# Redesigning a minibinder for TsaE

The target is the tRNA threonylcarbamoyladenosine biosynthesis protein TsaE from unclassified Elusimicrobiota.

Target sequence: MALGARLGRGLRAGDVVLLYGELGAGKTTFVRGLARGAGFRGRVTSPTFALAHVYRGRRLNVHHLDLYRLTSGDTSELGLDELLGDPRGAVVVEWPQAVPRWPARRVEVRLSHVKNGRRVSVRDARRRVAVKKSGTKNK

Starting minibinder: EAIPPEQESPAARALRRRIFRGANRIARRVARRIRRQYRRLGNTPEIQQELRERVFYARIGILQAALDRFEALQQ

Predicted structure:
């Protein structure tokens, strides 16, 4: 069962998901599963060059951002607060390091390469700091 | 992993700052225009969310163009 789809089914408006990992670690593939779990049935593509895409589902909009091309100086006027108020939306961010502060209530997902696959770990802090079992069960 | 520090030459940093200052001025001007248009439409939660989204994605397009210009000038 795809871990991204499980997280997507549990997403609610106002949720923030931060995706960490090197290039090619599977962040966009994870978002594809997440968007499907949130109810979106269309095509999910990497927003690296477009910076942002929105996936509109019946239950939830997913704003998918990729900040790879930006520095911290570039993001100060990005206007993320505009998205964080979406009453039907959640925000999913690849390369969140470019922004110095994110809401404390968030989900952090870390993807890394291992020899024959990838490791996924999830820290869910949407209500309180939670110690979660690692997502090492993927693939 | 911690984000590595951005390492650009001093000239590249100055160019990036100049391009982004211009882009941000344009983005603020466009946002004001969009907000004016939306004042006539009322103040329901649905209209306000449409406004916020429209402003955000207009800014994204302007920043995307600024990044494309900066990267082209680095060639």
């Amino acid at each position: 069962m795809a871990l991204g789809a499980r997280l997507g089914r549990g997403l609610r408006a106002g949720d923030v998901v931060l995706l960490y990992g090197e290039l090619g670690a599977g962040k966009t593939t994870f978002v594809r599963g997440l968007a499907r779990g949130a109810g979106f049935r269309g095509r999910v593509t990497s927003p690296t060059f477009a910076l942002a895409h929105v996936y509109r589902g019946r239950r939830l909009n997913v704003h998918h951002l990729d900040l790879y091309r930006l520095t911290s100086g570039d993001t100060s006027e990005l206007g993320l607060d505009e998205l964080l108020g979406d009453p039907r939306g959640a925000v999913v961010v690849e390369w969140p390091q470019a922004v110095p502060r994110w809401p404390a209530r968030r989900v952090e997902v870390r993807l890394s390469h291992v020899k024959n696959g990838r490791r996924v770990s999830v820290r869910d802090a949407r209500r309180r700091v939670a110690v979660k079992k690692s997502g090492t069960k993927n693939k | 992993e911690a984000i590595p520090p951005e390492q650009e030459s001093p000239a590249a940093r100055a160019l990036r700052r100049r391009i982004f200052r211009g882009a941000n001025r344009i983005a603020r001007r466009v946002a004001r225009r969009i907000r004016r248009q939306y004042r006539r439409l009322g103040n329901t939660p649905e209209i306000q969310q449409e406004l916020r989204e429209r402003v955000f994605y207009a800014r994204i397009g302007i920043l995307q163009a600024a990044l494309d210009r900066f990267e082209a000038l680095q060639q």

All the structures and binding effects described here are computed, and none has been measured.

1. The first variant changes binder Phe56 to Leu and Tyr57 to Met. Basically, the pair pushes predicted binding far downward. In the starting design, both rings project from the binder's second helix. Phe56 rests against target Leu65, Gly79, Leu80 and Leu83, while Tyr57 lies along target Ala52, His53 and Val54 and hydrogen bonds to His63 and the His53 backbone. The variant has no reliable modelled position on the target. Lost packing and hydrogen bonding are plausible causes, though neither replacement can be blamed alone.

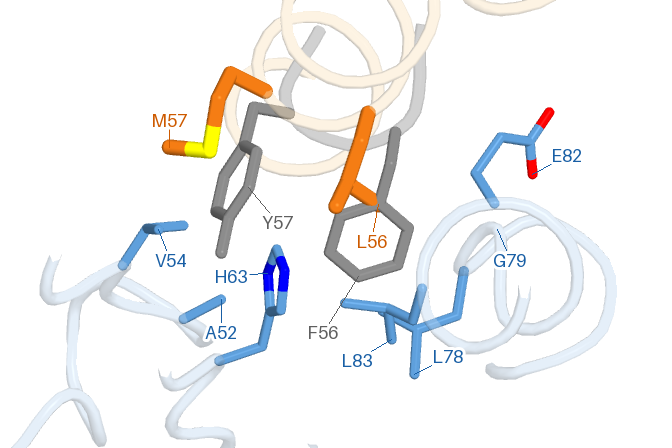
Binder Phe56 to Leu and Tyr57 to Met near target Val54, His63 and Leu83, with old side chains gray, new ones orange and target residues blue. Only one of the repeated predictions is pictured each time, with dashes for its possible hydrogen bonds; the text follows the consensus of the predictions, so the two can differ.

2. Binding verdict, Arg16 to Gln and Arg35 to His in the binder: predicted to hold steady. These arginines on the first helix form salt bridges with target Asp74 and Glu82, respectively, and Arg16 also touches target Thr71. Neither new residue keeps a consistent contact, so the bridges appear dispensable here. The starting design remains the running best.

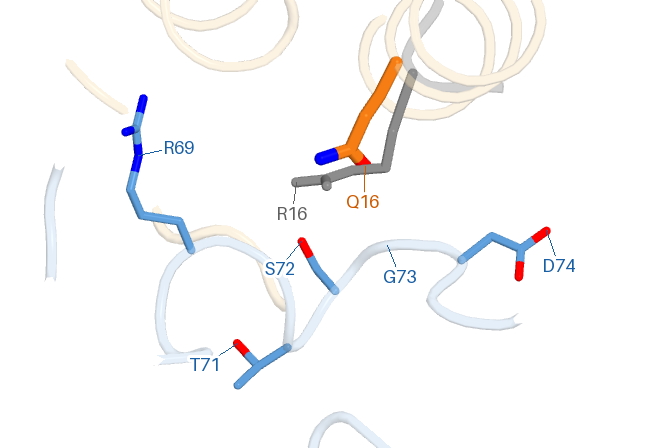
Binder Arg16 to Gln, with target Arg69, Thr71 and Asp74.

3. Versus the running best, the variant with binder Arg59 to Glu and Gln64 to Ile is predicted to be much the weaker binder. Arg59 leans on target Leu78 and hydrogen bonds to the backbone of Glu77 and Leu78, while Gln64 meets target Phe49 and Ala50. No convincing complex emerges for the variant. Glutamate cannot donate those hydrogen bonds and brings negative charge to an acidic stretch of the target, which may explain part of the loss.

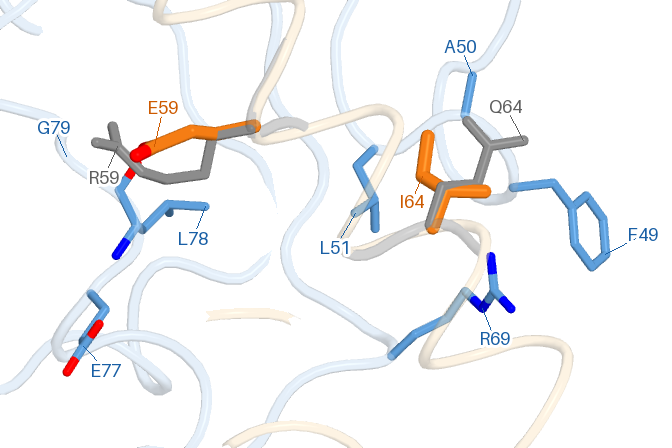
Binder Arg59 to Glu and Gln64 to Ile, laid onto the earlier design's pose beside target Phe49, Ala50, Glu77 and Leu78.

4. Basically, binder Ile60 to Met moves predicted binding almost nowhere. Isoleucine, on the second helix, touches target Leu51 and Ala52. Methionine keeps Ala52 and trades Leu51 for Leu78, and binder Arg59 gains a salt bridge with target Glu82. One hydrophobic side chain seems to serve about as well as the other, and Ile60 stays.

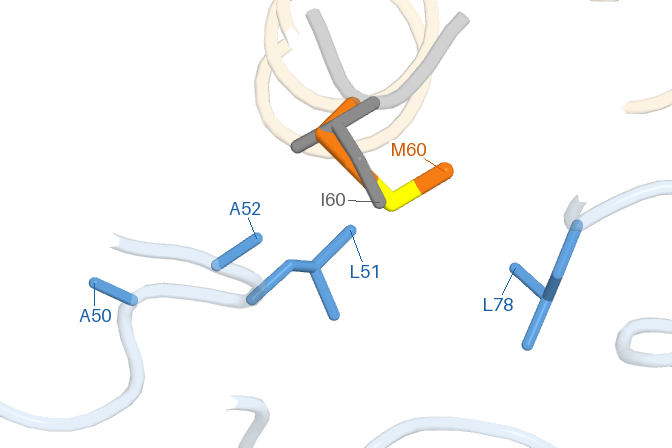
Binder Ile60 to Met among target Leu51, Ala52 and Leu78.

5. Binding verdict, Arg59 to Ile and Leu67 to Asp in the binder: greatly worsened in the prediction. Leu67, late in the second helix, nestles against target Leu51, Arg69 and Leu70. The variant cannot be placed with confidence, but there are two likely problems. Aspartate puts a charge beside the target's leucines, and isoleucine cannot reproduce the hydrogen bonds from binder Arg59 to the target backbone.

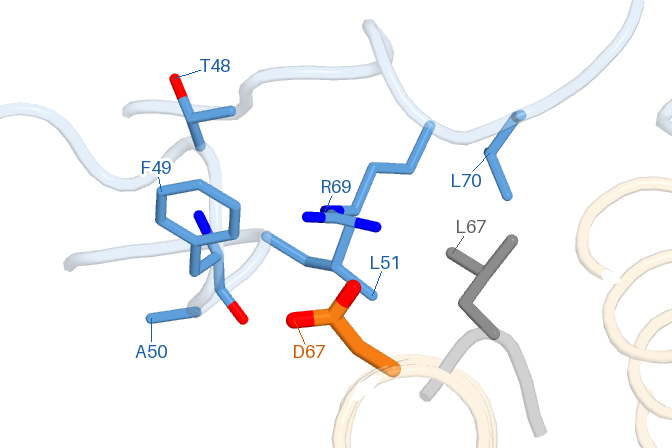
Binder Leu67 to Asp, with target Leu51, Arg69 and Leu70.

6. Versus the running best, the variant with binder Val55 to His and Phe56 to Thr is expected to bind far more weakly. Val55 only grazes target Glu82, whereas Phe56 sits among the target's leucines, including Leu80 and Leu83. The calculation finds no dependable bound arrangement. A small, polar threonine probably suits that oily patch poorly, although the histidine may also interfere.

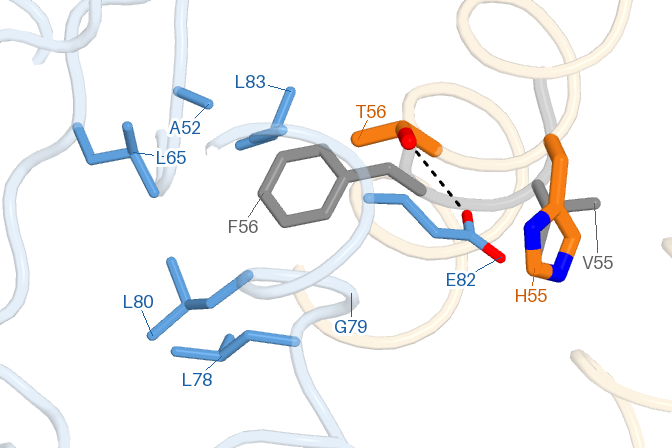
Binder Val55 to His and Phe56 to Thr near target Leu65, Leu80, Glu82 and Leu83.

7. Basically, binder Phe20 to Tyr leaves predicted binding where it is. Phenylalanine reaches from the first helix to target Leu70 and Asp74. Tyrosine keeps only Asp74, and binder Leu67 also loses touch with target Leu70. Contact with that leucine apparently matters little here. The replacement is not carried forward.

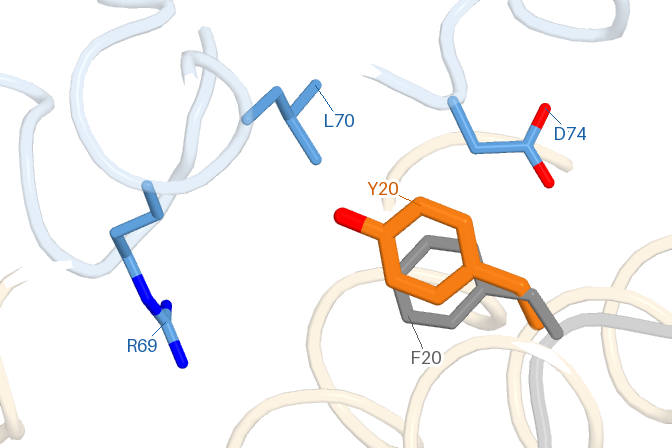
Binder Phe20 to Tyr beside target Arg69, Leu70 and Asp74.

8. Binding verdict, Glu1 to Pro and Gln49 to Asn in the binder: predicted to improve. Glu1, in the opening loop, has no lasting contact, but proline settles against target Tyr68. On the second helix, Gln49 rests on target Asp86 and Pro87, and the shorter asparagine keeps Pro87 while hydrogen bonding to Asp86. Elsewhere, binder Phe56 picks up target Leu78, and binder Arg16 leaves target Thr71. Either replacement could account for the gain, and both enter the running best.

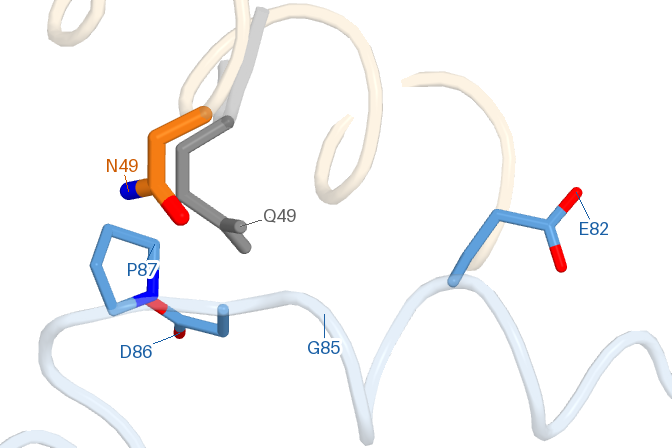
Binder Gln49 to Asn, with target Gly85, Asp86 and Pro87.

9. Versus the running best, the variant with binder Arg16 to Gln and Tyr57 to Asn is computed to be a far weaker binder. Gln16 exchanges the salt bridge with target Asp74 for a hydrogen bond to the backbone of target Arg69. Asn57 loses the tyrosine's whole hold on target Ala52, His53, Val54 and His63, and new contacts elsewhere do not compensate. Since Gln16 is tolerated in variant 2, the likelier cause is that asparagine is too small to cover these strands.

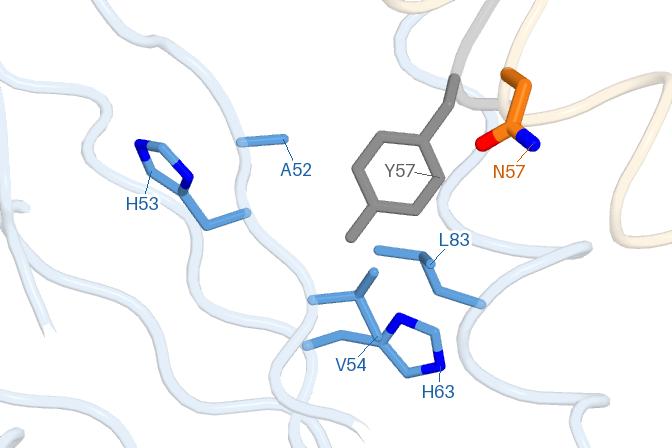
Binder Tyr57 to Asn, with target Ala52, His53, Val54 and His63.

10. Basically, binder Glu53 to Leu pushes predicted binding upward. This glutamate on the second helix touches target His63 and forms a salt bridge with target Arg56, but it also sits close to the negative charge of target Asp86. Leucine gives up the bridge and fits against both His63 and Asp86. Removing the repulsion while adding packing probably outweighs the loss. Hydrogen bonds to the target also shift, appearing at binder Asn24 and Gln64 and disappearing at Arg52. Leu53 joins the running best.

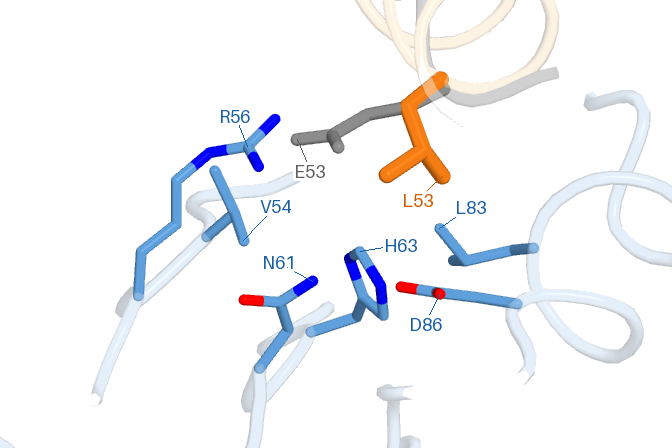
Binder Glu53 to Leu among target Arg56, His63 and Asp86.

11. Binding verdict, Phe20 to Met and Asn24 to Phe in the binder: improved, by computation. In effect, the aromatic ring moves one turn along the first helix. Phe20 rests on target Asp74, whereas Met20 only brushes it and target Leu70. Phe24 gives up the asparagine's hydrogen bond to target Glu77 but lies across both Asp74 and Glu77, and the backbone of binder Ala2 gains a hydrogen bond to target Tyr68. Broader coverage of the target helix may be the benefit, though neither replacement is tested alone. Both are carried forward.

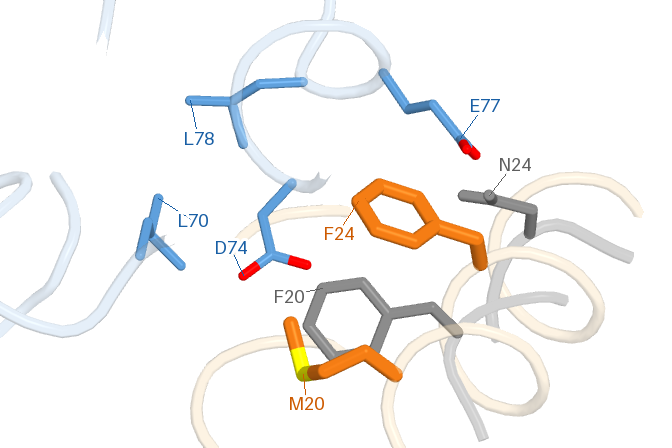
Binder Phe20 to Met and Asn24 to Phe beside target Leu70, Asp74 and Glu77.

12. Versus the running best, the variant with binder Asn49 to Gln and Val55 to Ile is predicted to be about an equally good binder. Gln49 touches target Asp86 and Pro87 without the asparagine's hydrogen bond, and binder Glu50 loses its salt bridge with target Arg56. Neither residue at binder position 55 consistently meets the target. This suggests that the Asn49 hydrogen bond is not essential, and cautions against crediting it for variant 8. The running best is unchanged.

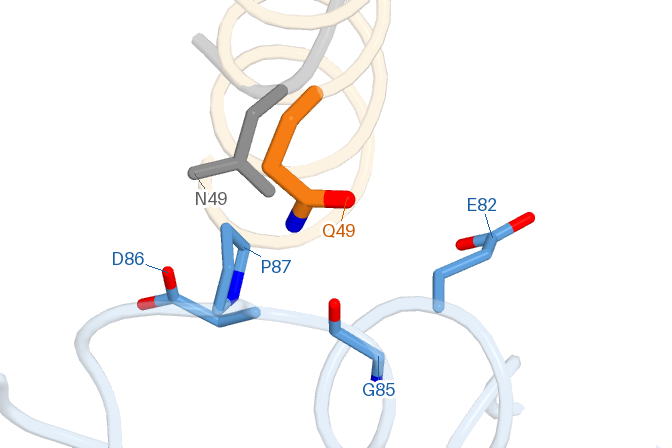
Binder Asn49 to Gln near target Gly85, Asp86 and Pro87.

13. Basically, binder Phe56 to Val with Glu71 to Arg pushes predicted binding neither up nor down. Valine keeps target Gly79 and Leu83 and touches Glu82 in place of Leu78. Arg71 loses the glutamate's salt bridge with target Arg69 and just skims target Phe49, while binder Arg59 loses its bridge with target Glu82. Position 56 apparently can manage without a ring. Valine resembles the threonine of variant 6 in shape but is nonpolar, which may matter, although the rest of the binder differs too. Neither replacement is kept.

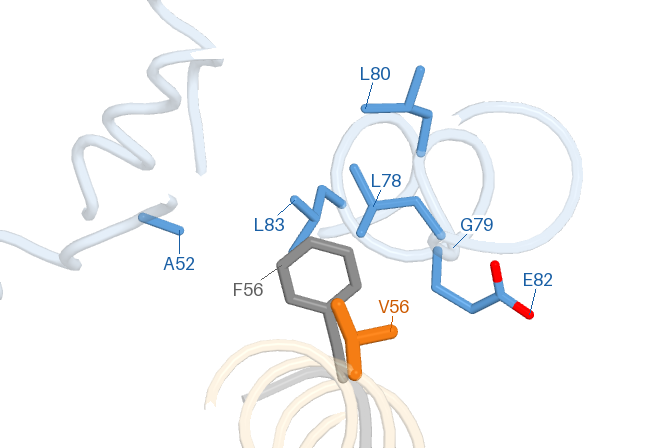
Binder Phe56 to Val, with target Leu78, Gly79, Glu82 and Leu83.

14. Binding verdict, Glu50 to Met and Phe56 to Met in the binder: predicted to worsen. Met50, on the second helix, drops the salt bridge with target Arg56 and finds no other partner. Met56 keeps the ring's contacts with target Leu78, Gly79 and Leu83, while binder Leu53 slips off target His63. The missing bridge is a tempting explanation, but variant 12 loses it without harm, so the contacts do not settle the cause.

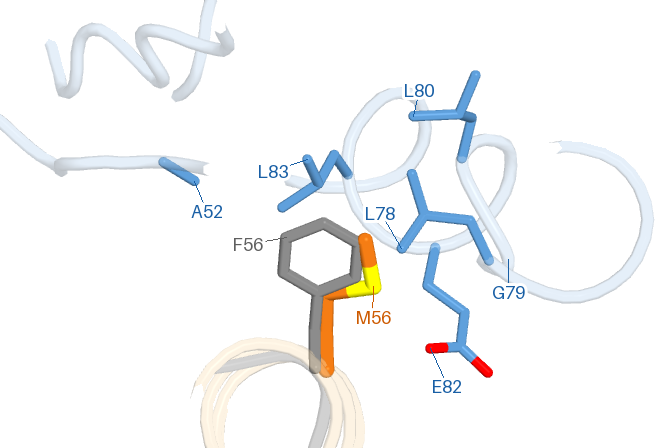
Binder Phe56 to Met beside target Leu78, Gly79 and Leu83.

15. Versus the running best, the variant with binder Asn43 to Asp is expected to bind about equally well. This position lies in the loop between the binder's helices and has no regular contact with the target before or after. The new charge is probably too distant to matter, and Asn43 stays.

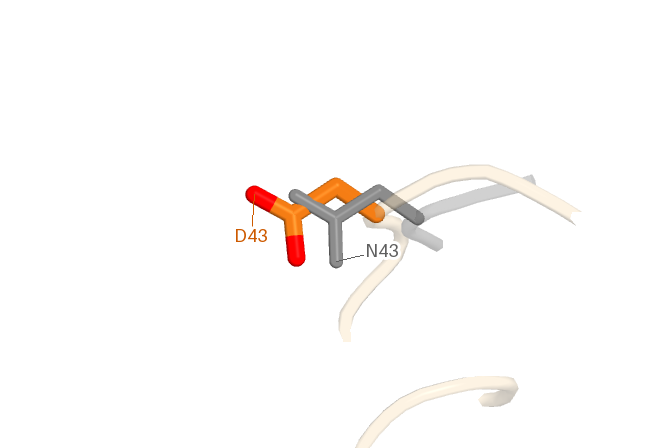
Binder Asn43 to Asp, with no target residue close enough to be drawn.

16. Basically, binder Asn49 to Tyr with Leu53 to Ala pushes modelled binding downward. Tyrosine lies against target Gly85 and Pro87 but lacks the hydrogen bond to Asp86. Alanine loses the leucine's contacts with target His63 and Asp86, and the bridge from binder Glu50 to target Arg56 also goes. A methyl group is probably too short to fill the space at position 53, though the bulky tyrosine may share the blame.

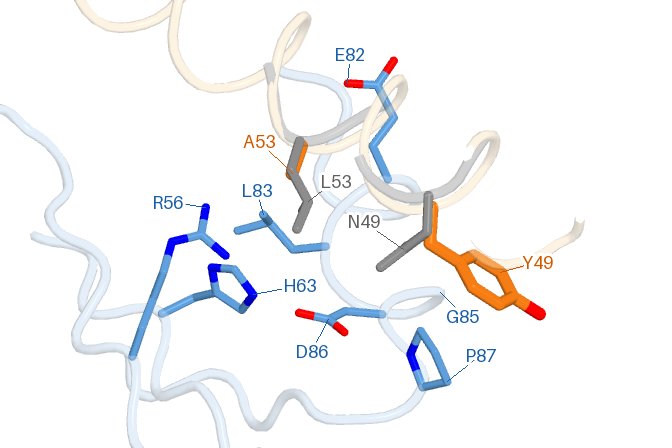
Binder Asn49 to Tyr and Leu53 to Ala near target His63, Gly85, Asp86 and Pro87.

17. Binding verdict, Asn49 to Trp and Tyr57 to Ile in the binder: sharply worsened in the prediction. Tryptophan touches target Asp86 and Pro87, without the asparagine's hydrogen bond. Isoleucine keeps none of the tyrosine's contacts with target Ala52, His53, Val54, His63 and Leu83, and neighboring binder Leu53 comes away from target His63 and Asp86. Although the tryptophan may contribute, hydrophobic character alone seems insufficient at position 57.

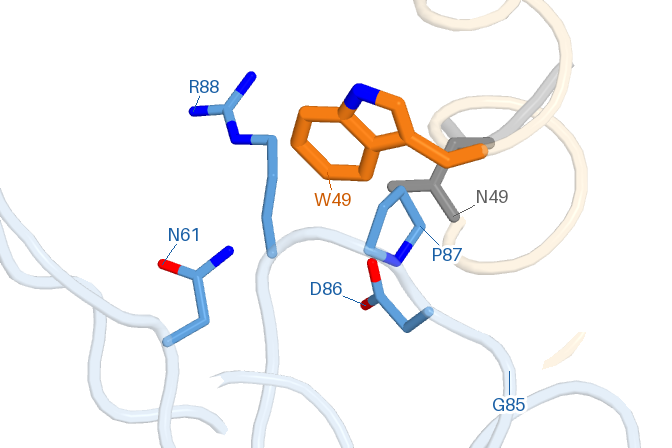
Binder Asn49 to Trp, with target Gly85, Asp86, Pro87 and Arg88.

18. Versus the running best, the variant with binder Tyr57 to Asn and Arg59 to His is predicted to bind far more weakly. Tyr57 covers the target's strands and hydrogen bonds to His63, while Arg59 holds target Leu78 and pairs with target Glu82. The variant yields no trustworthy complex, so its contacts are unknown. Both new side chains are shorter and probably cannot reach the same partners.

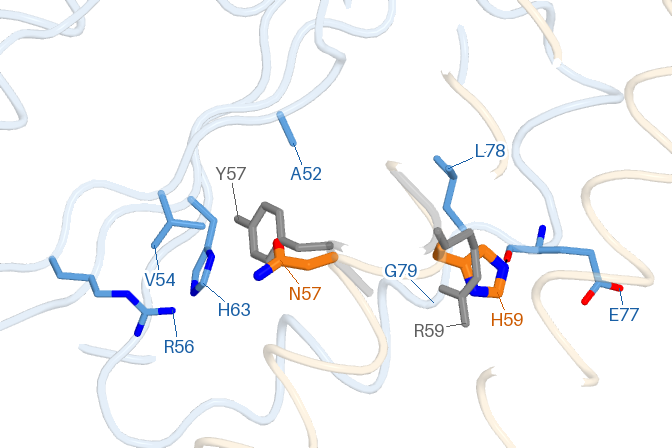
Binder Tyr57 to Asn and Arg59 to His near target Val54, His63, Glu77 and Leu78.

The best design overall is variant 11, which carries Glu1 to Pro, Phe20 to Met, Asn24 to Phe, Gln49 to Asn and Glu53 to Leu. It is predicted to bind far better than the starting design, and its interface is modelled with confidence.

Final sequence: PAIPPEQESPAARALRRRIMRGAFRIARRVARRIRRQYRRLGNTPEIQNELRLRVFYARIGILQAALDRFEALQQ

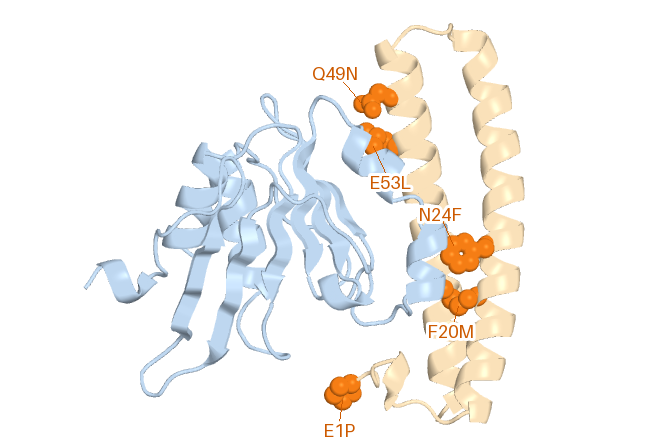
The whole final complex, with the target pale blue, the binder pale orange and the side chains that differ from the start as orange spheres.

The predictions favor a binder whose second helix carries the interface. Tyr57 has the strongest case as an anchor, laying its ring across the target's strands and hydrogen bonding to target His63. Arg59 also looks worth keeping, as a long, positive hydrogen bond donor beside target Leu78 and Glu82. Every variant that replaces either residue fares far worse, although each also carries a second replacement.

Around these residues, the predictions favor nonpolar side chains: leucine at binder position 53 against target His63 and Asp86, phenylalanine or perhaps valine at 56 against target Gly79 and Leu83, isoleucine or methionine at 60 over target Ala52, and leucine at 67 beside target Leu51. At the edges, they favor binder Phe24 together with Met20 near target Asp74 and Glu77. They also favor Pro1 together with Asn49, with the binder's opening loop against target Tyr68 and the asparagine beside target Asp86.

The computed results argue against shrinking binder Tyr57, Arg59 or Leu53, putting polar or charged residues at binder positions 56 and 67, and placing a negative charge next to target Asp86. The salt bridges from binder positions 16, 35 and 71 appear expendable, and at position 53 the predictions prefer a well-fitted leucine to a salt bridge that brings repulsion with it.